Client: The target is the alanine, arginine and proline rich protein from Nocardia.

Target sequence: MRRACSSRADTDDHRRAREFAWQMVRIVLEVVDGRRPVAQLAARADPVVVAVVRTLRAADSAPGRSLGAGVPSRLRVMMVDGRAAEFCATYTRGDQTFAMAGRLVRDRRSGWRVQVLRLL

Starting binder: SSDSAKGNRYFRRVEEFKEELRKFIKQNGKLLAKSFVKFLKKKGQDFPDNALLALMALVAEEEGIEVYEDN

Computed backbone of the complex, before any changes:
Amino acid sequence: MRRACSSRADTDDHRRAREFAWQMVRIVLEVVDGRRPVAQLAARADPVVVAVVRTLRAADSAPGRSLGAGVPSRLRVMMVDGRAAEFCATYTRGDQTFAMAGRLVRDRRSGWRVQVLRLL
Amino acid sequence: SSDSAKGNRYFRRVEEFKEELRKFIKQNGKLLAKSFVKFLKKKGQDFPDNALLALMALVAEEEGIEVYEDN
Repeated sequence: MRRACSSRADTDDHRRAREFAWQMVRIVLEVVDGRRPVAQLAARADPVVVAVVRTLRAADSAPGRSLGAGVPSRLRVMMVDGRAAEFCATYTRGDQTFAMAGRLVRDRRSGWRVQVLRLL
Repeated sequence: SSDSAKGNRYFRRVEEFKEELRKFIKQNGKLLAKSFVKFLKKKGQDFPDNALLALMALVAEEEGIEVYEDN
């Protein structure tokens, strides 16, 4: 049978992608909210992602920003392969829930980074 | 927001997503995963399919709604 079962390496990749996604969701929210330096996101994200976050922060235009600090709540990660994953996270501001989604990629030398990010 | 922010985003809050999910279930009897994504796309949602499936899964788990896989 040529069909591969899910392997331990795939499970480890999913776990690592999930750990990275959790860190990035928190960092994105803190940067957008002005609670963390943009440089800490820029170290781990593609320039287009940094540009999106800079724009939201500068314009004070993140969804629900006036309701308070963004707090991560739930996360789902879907592996594309061992070096790429897509994610969706929910977060709260005040009593409202919002979502973000994106794509993570892994470089063998530099580790995971955020390739795509969109806040709903 | 600016005119460039007027893309095909049709909800801002997860509650709006939940409203569409409930409407879909009322119309179809149950939550059919790919059909629900197509339903949202037909309304102009341009979010990636896998992200919509993931958000649907998160919402369904929270609401106690069973998700049915379809073609």

Consultant: All structures and shifts in binding here are computed predictions, with no measurement to confirm them.

Client: The first design is R13N. The binder's Arg13, in a loop, hydrogen-bonds to the target's Gln96 and rests against it and Phe98. What happens?

Consultant: It is predicted to bind far better and becomes the template, the design that further changes build on. Asn13 keeps the hydrogen bond and the Phe98 contact, while the binder shifts and its Glu15 gains hydrogen bonds to target Thr97. The shorter side chain may let the binder settle more comfortably along this strand.

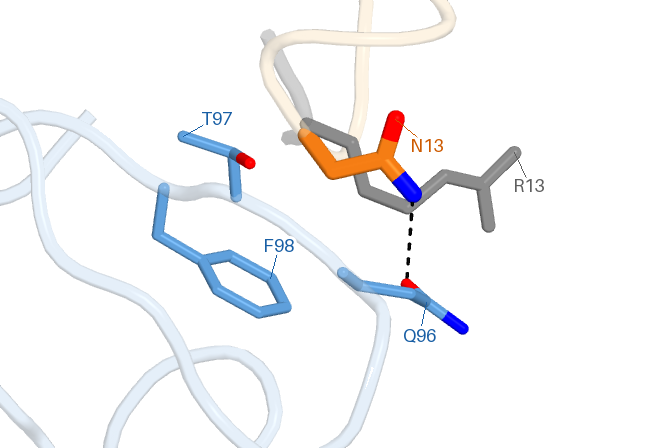
R13N beside target Gln96, Thr97 and Phe98, with the old side chain gray, the new one orange and target residues blue. Each close-up shows one of several predicted models, with close polar atoms joined by dashes; some don't hold up in repeat predictions, and the text doesn't count them.

Client: What about Y10K+F47Y+N50R? In the binder's loops, Tyr10 has no steady partner and Phe47 lies against target Arg118 and Leu120. Asn50, in binder helix 3, hydrogen-bonds to target Glu86.

Consultant: The calculation favors it, so all three changes enter the template. Lys10 makes no lasting contact, Tyr47 keeps the same partners, and Arg50 forms a salt bridge with Glu86, though near the target's like-charged Arg103. Binder Phe11, Pro48 and Glu62 also pick up target Leu120, Arg118 and Arg74, respectively. Charge pairing may help, but no single change can be credited.

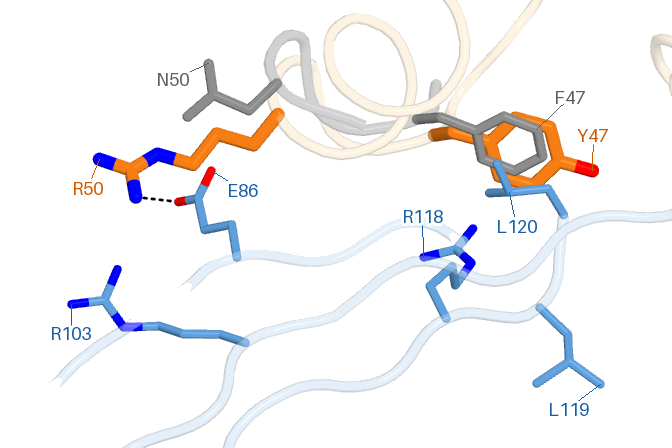
F47Y and N50R with target Glu86, Arg103, Arg118 and Leu120.

Client: And V14N? Val14, in binder helix 1, makes a backbone-to-backbone hydrogen bond with target Thr97 and nestles against Thr97 and Phe98.

Consultant: This is a far poorer predicted binder, and Val14 stays. The binder docks differently, with Asn14 against target Met78 and Val80 and its backbone bonded to Met79. Valine's nonpolar branches probably help hold the original backbone pairing in place, which a polar amide does less well.

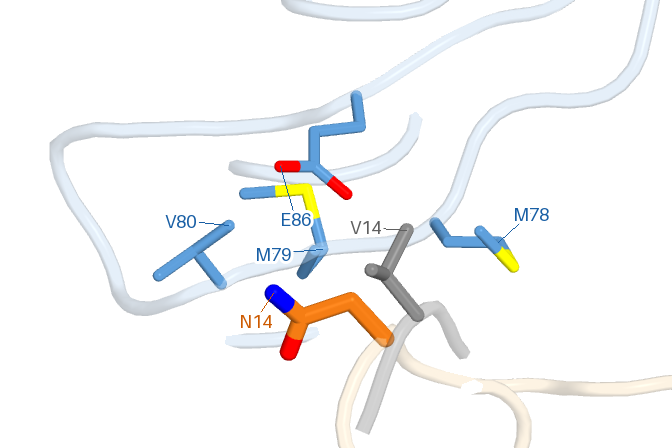
V14N near target Met78, Met79 and Val80, with the old binder laid onto the new pose.

Client: How does D46E fare? The binder's loop residue Asp46 only grazes target Arg118.

Consultant: Predicted binding is about the same, so the template stands. Glu46 finds no steady partner, and binder Phe11 loses touch with target Leu120. Neither acid seems to contribute much here.

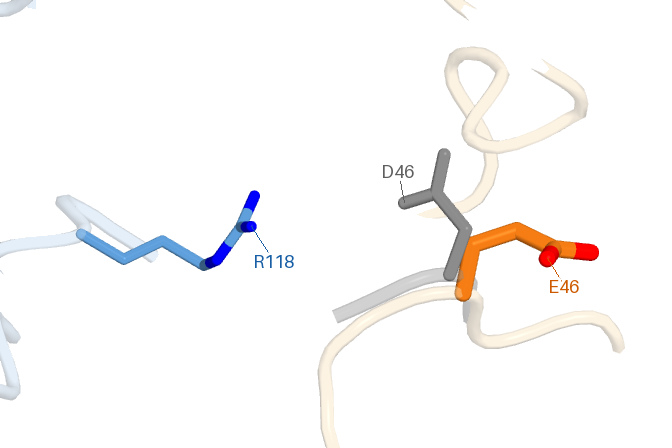
D46E with target Arg118.

Client: A57E changes an alanine in binder helix 3 that sits against target Arg76. Does it matter?

Consultant: The calculation is roughly indifferent, and Ala57 is kept. Glu57 holds the contact and adds a salt bridge to Arg76. The attraction may only repay the cost of pulling water away from the charges.

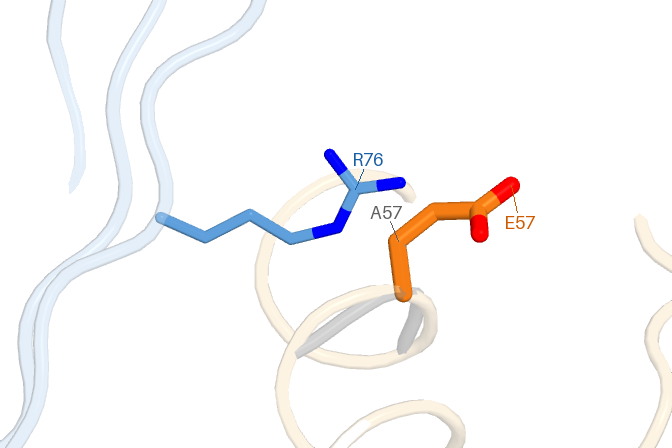
A57E with target Arg76.

Client: Next door is L58W. The binder's Leu58 lies across target Arg74, Arg76, Cys88, Ala89 and Thr90.

Consultant: By the model, this design is far less likely to bind, so leucine remains. Trp58 touches the same residues plus target Leu75, and helix 3 gains other contacts, but binder Glu15 loses its hold on target Thr97. The bulky ring may alter how the helix sits and strain the fit elsewhere. More contacts need not mean a better interface.

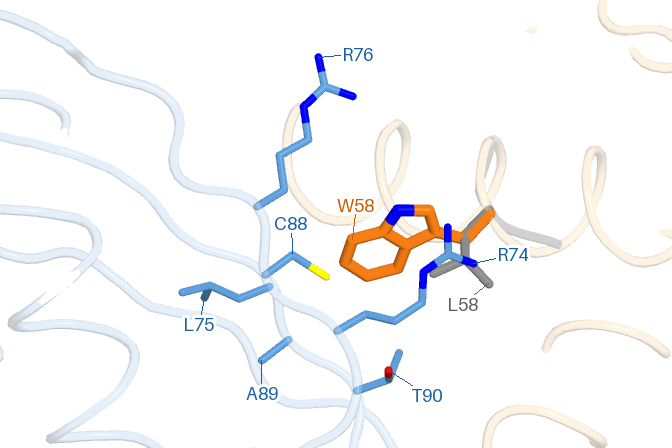
L58W among target Arg74, Arg76, Cys88 and Thr90, with the old binder laid onto the new pose.

Client: What does N13S do? The binder's Asn13 hydrogen-bonds to target Gln96 and leans on Phe98.

Consultant: It is predicted to bind worse, and the template keeps Asn13. Serine only brushes the target from Gln96 to Phe98, and binder Leu58 loses target Arg74. Length seems to matter: serine is probably too short to hold the hydrogen bond, while arginine makes it but may be too long for the best fit.

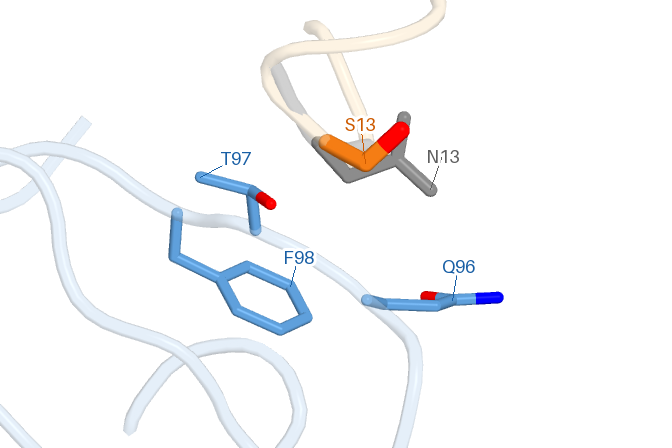
N13S beside target Gln96, Thr97 and Phe98.

Client: Consider F11R+Y47I+L55I. The binder's Phe11, Tyr47 and Leu55 all touch target Leu120. Tyr47 also meets target Arg118, and Leu55, in helix 3, covers target Cys88 and Ala99.

Consultant: The calculation strongly disfavors it, and none of it is kept. The model cannot place this binder reliably, so there are no new contacts to read. Adding a charge and reshaping side chains around a nonpolar patch could spoil the packing, but the blame cannot be divided.

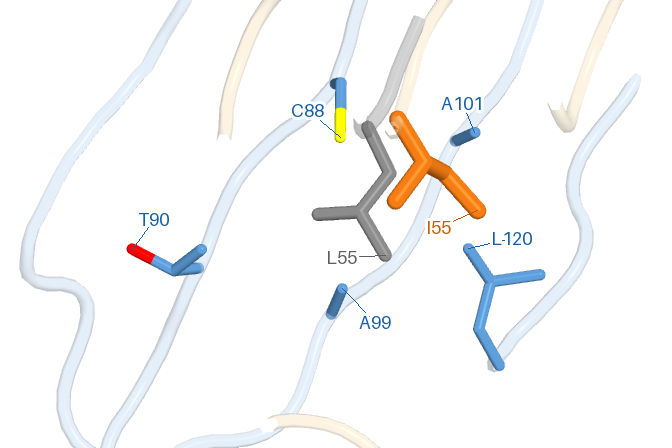
L55I near target Cys88, Ala99 and Leu120, with the variant laid onto the earlier design's pose.

Client: And Q45Y? Gln45 is in a binder loop and has no lasting contact with the target.

Consultant: This is a better predicted binder and becomes the template. Tyr45 has no steady partner either. Elsewhere, binder Ala51 gains contact with target Leu120 as Phe11 loses it, and binder Glu15 gives up its hydrogen bonds to target Thr97. These contacts do not explain the gain.

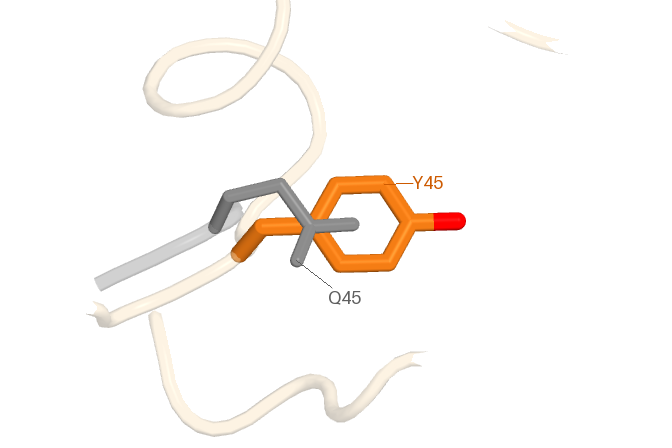
Q45Y, with no target residue close enough to be drawn.

Client: What of A57D, where the binder's alanine still rests on target Arg76?

Consultant: It is about as likely to bind as the template, by the model, and is not adopted. Asp57 touches Arg76 and forms a salt bridge with it. As with glutamate, the charge pair seems to bring no net benefit.

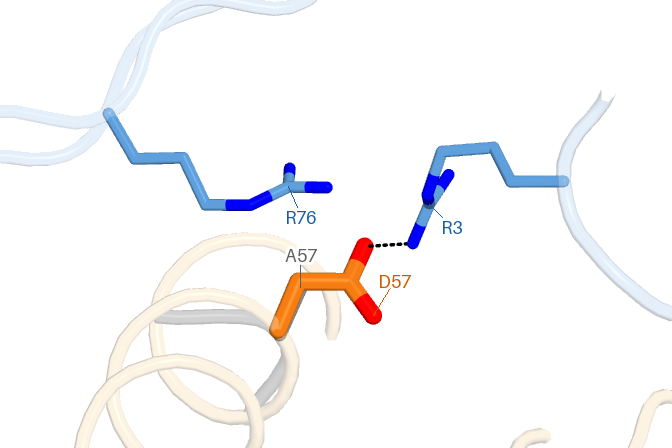
A57D with target Arg3 and Arg76.

Client: A51L enlarges a residue in binder helix 3 that touches target Leu120. How does that go?

Consultant: It is disfavored by the calculation, so Ala51 stays. Leu51 reaches target Arg118 as well as Leu120, but binder Pro48 loses Arg118. Binder Glu15 regains its bonds to target Thr97 without rescuing the design. Leucine may crowd the neighboring loop away from the target.

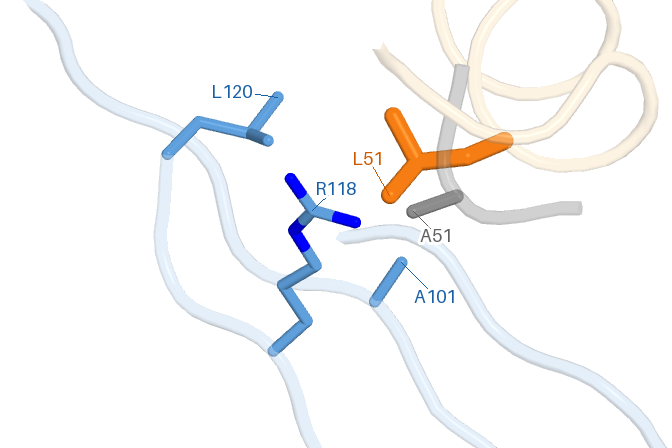
A51L with target Ala101, Arg118 and Leu120.

Client: How about E62L? Glu62, in binder helix 3, lies along target Arg74 and forms a salt bridge with it.

Consultant: Predicted binding hardly moves, and the template is unchanged. Leu62 still touches Arg74 without the charge pair, while binder Leu58 loses target Thr90. This salt bridge appears dispensable, at least when packing remains.

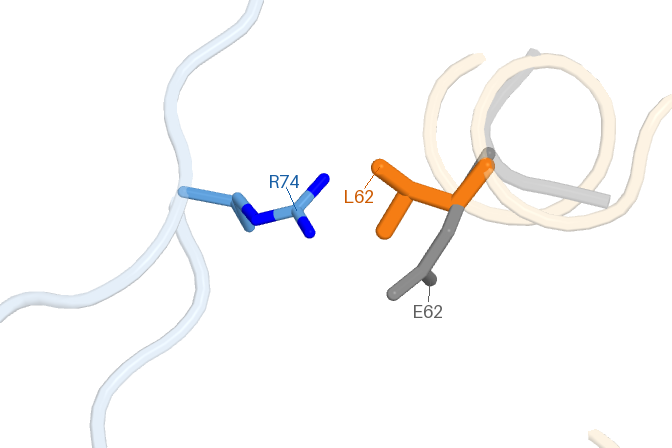
E62L with target Arg74.

Client: And E62D, which shortens that same partner of target Arg74?

Consultant: The calculation again has no real preference, so Glu62 stays. Asp62 keeps the salt bridge but not the packing, and binder Leu58 now touches Arg74. Either kind of contact may be enough, or the position may simply matter little.

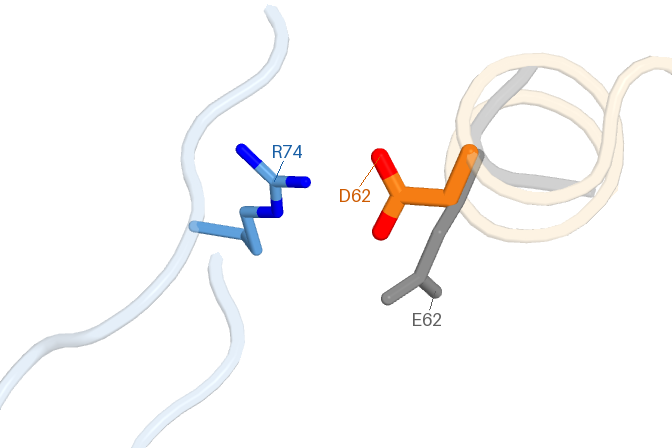
E62D with target Arg74.

Client: What happens with E61Y? Glu61, on the same binder helix, rests against target Arg76 and makes a salt bridge to it.

Consultant: The model rates it less likely to bind, and Glu61 is retained. Tyr61 touches Arg76 but cannot form the salt bridge, and binder Ala57 loses its contact with that arginine. The acid probably helps hold Arg76 against the helix, though the ring's bulk could also be responsible.

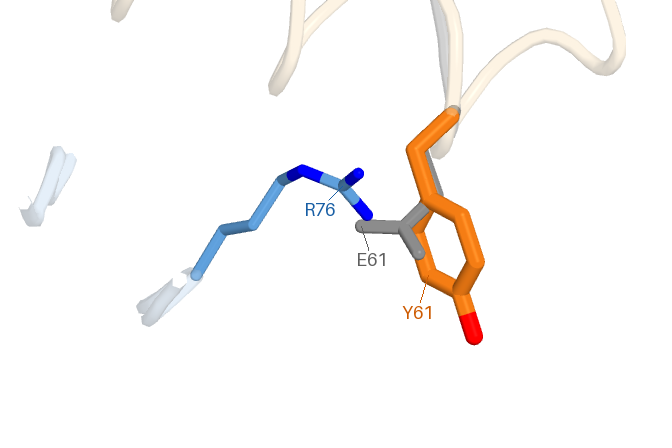
E61Y with target Arg76.

Client: A57N puts a neutral amide in place of the binder alanine that lies against target Arg76. How does it compare?

Consultant: It is predicted to bind about as well as the template, which keeps Ala57. Asn57 rests on Arg76 just as alanine does. With alanine, two acids and an amide all faring alike, this position seems tolerant of both charge and modest extra size.

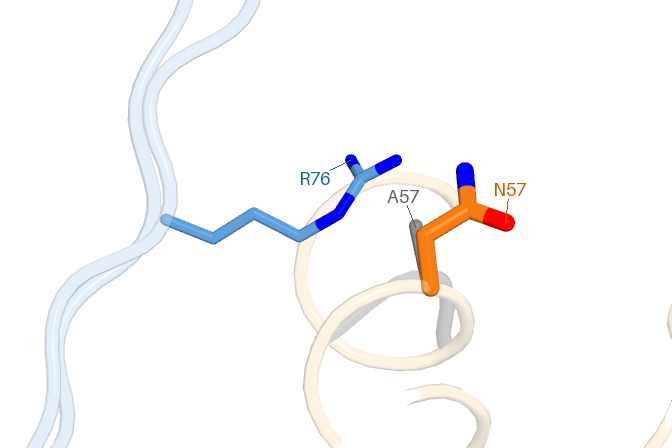
A57N with target Arg76.

Client: Take N13W+Y47E+E61Q. Binder Asn13 engages target Gln96 and Phe98, binder Tyr47 touches target Leu120, and binder Glu61 pairs with target Arg76.

Consultant: It is predicted to bind far worse and is set aside. No dependable docking emerges, so the new contacts are unknown. A large ring at 13, a charge beside nonpolar Leu120 and a neutral residue at 61 could each hurt, but this design does not separate them.

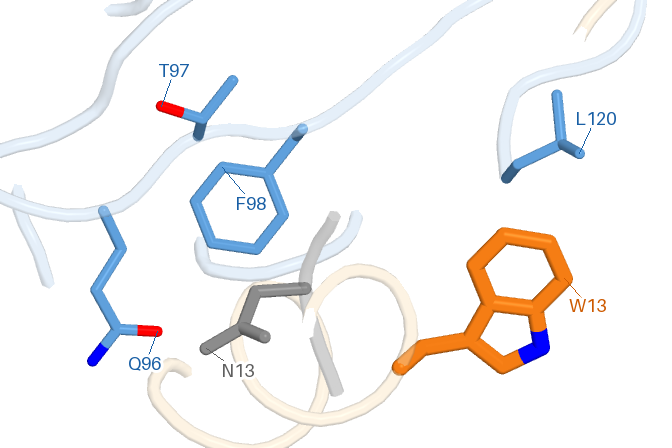
N13W near target Gln96, Thr97, Phe98 and Leu120, with the variant laid onto the earlier design's pose.

Client: Which design comes out best overall?

Consultant: The one carrying Y10K+R13N+Q45Y+F47Y+N50R, a far better predicted binder than the start.

Its sequence: SSDSAKGNRKFRNVEEFKEELRKFIKQNGKLLAKSFVKFLKKKGYDYPDRALLALMALVAEEEGIEVYEDN

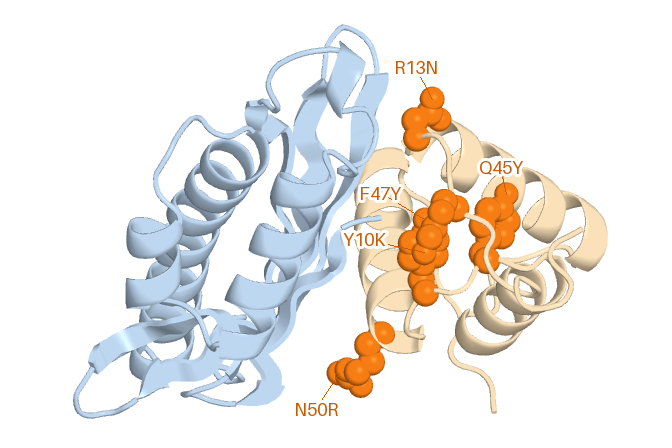
The whole final complex, with the target pale blue, the binder pale orange and side chains that differ from the start as orange spheres.

Client: So what does this target want from a binder?

Consultant: The predictions favor a close fit to its strands. At the target's Gln96 to Ala99, that means a medium-sized hydrogen-bonding side chain at binder position 13, asparagine rather than arginine or serine, beside a nonpolar Val14 whose backbone pairs with target Thr97.

On binder helix 3, they favor Leu55 and Leu58 over the patch around target Cys88, a small Ala51 by target Leu120, and an acidic Glu61 facing target Arg76. Binder Tyr47 on Leu120 and binder Arg50 opposite target Glu86 also belong to the favored design, though positions 47, 50 and 55 change only in combinations. Tyrosine is preferred at binder position 45 for no visible reason, while 46, 57 and 62 tolerate the changes tried.

The calculation argues against extra bulk at 51 or 58, a polar amide at 14, and trading the acid at 61 for a ring. An added salt bridge or contact does not by itself improve predicted binding.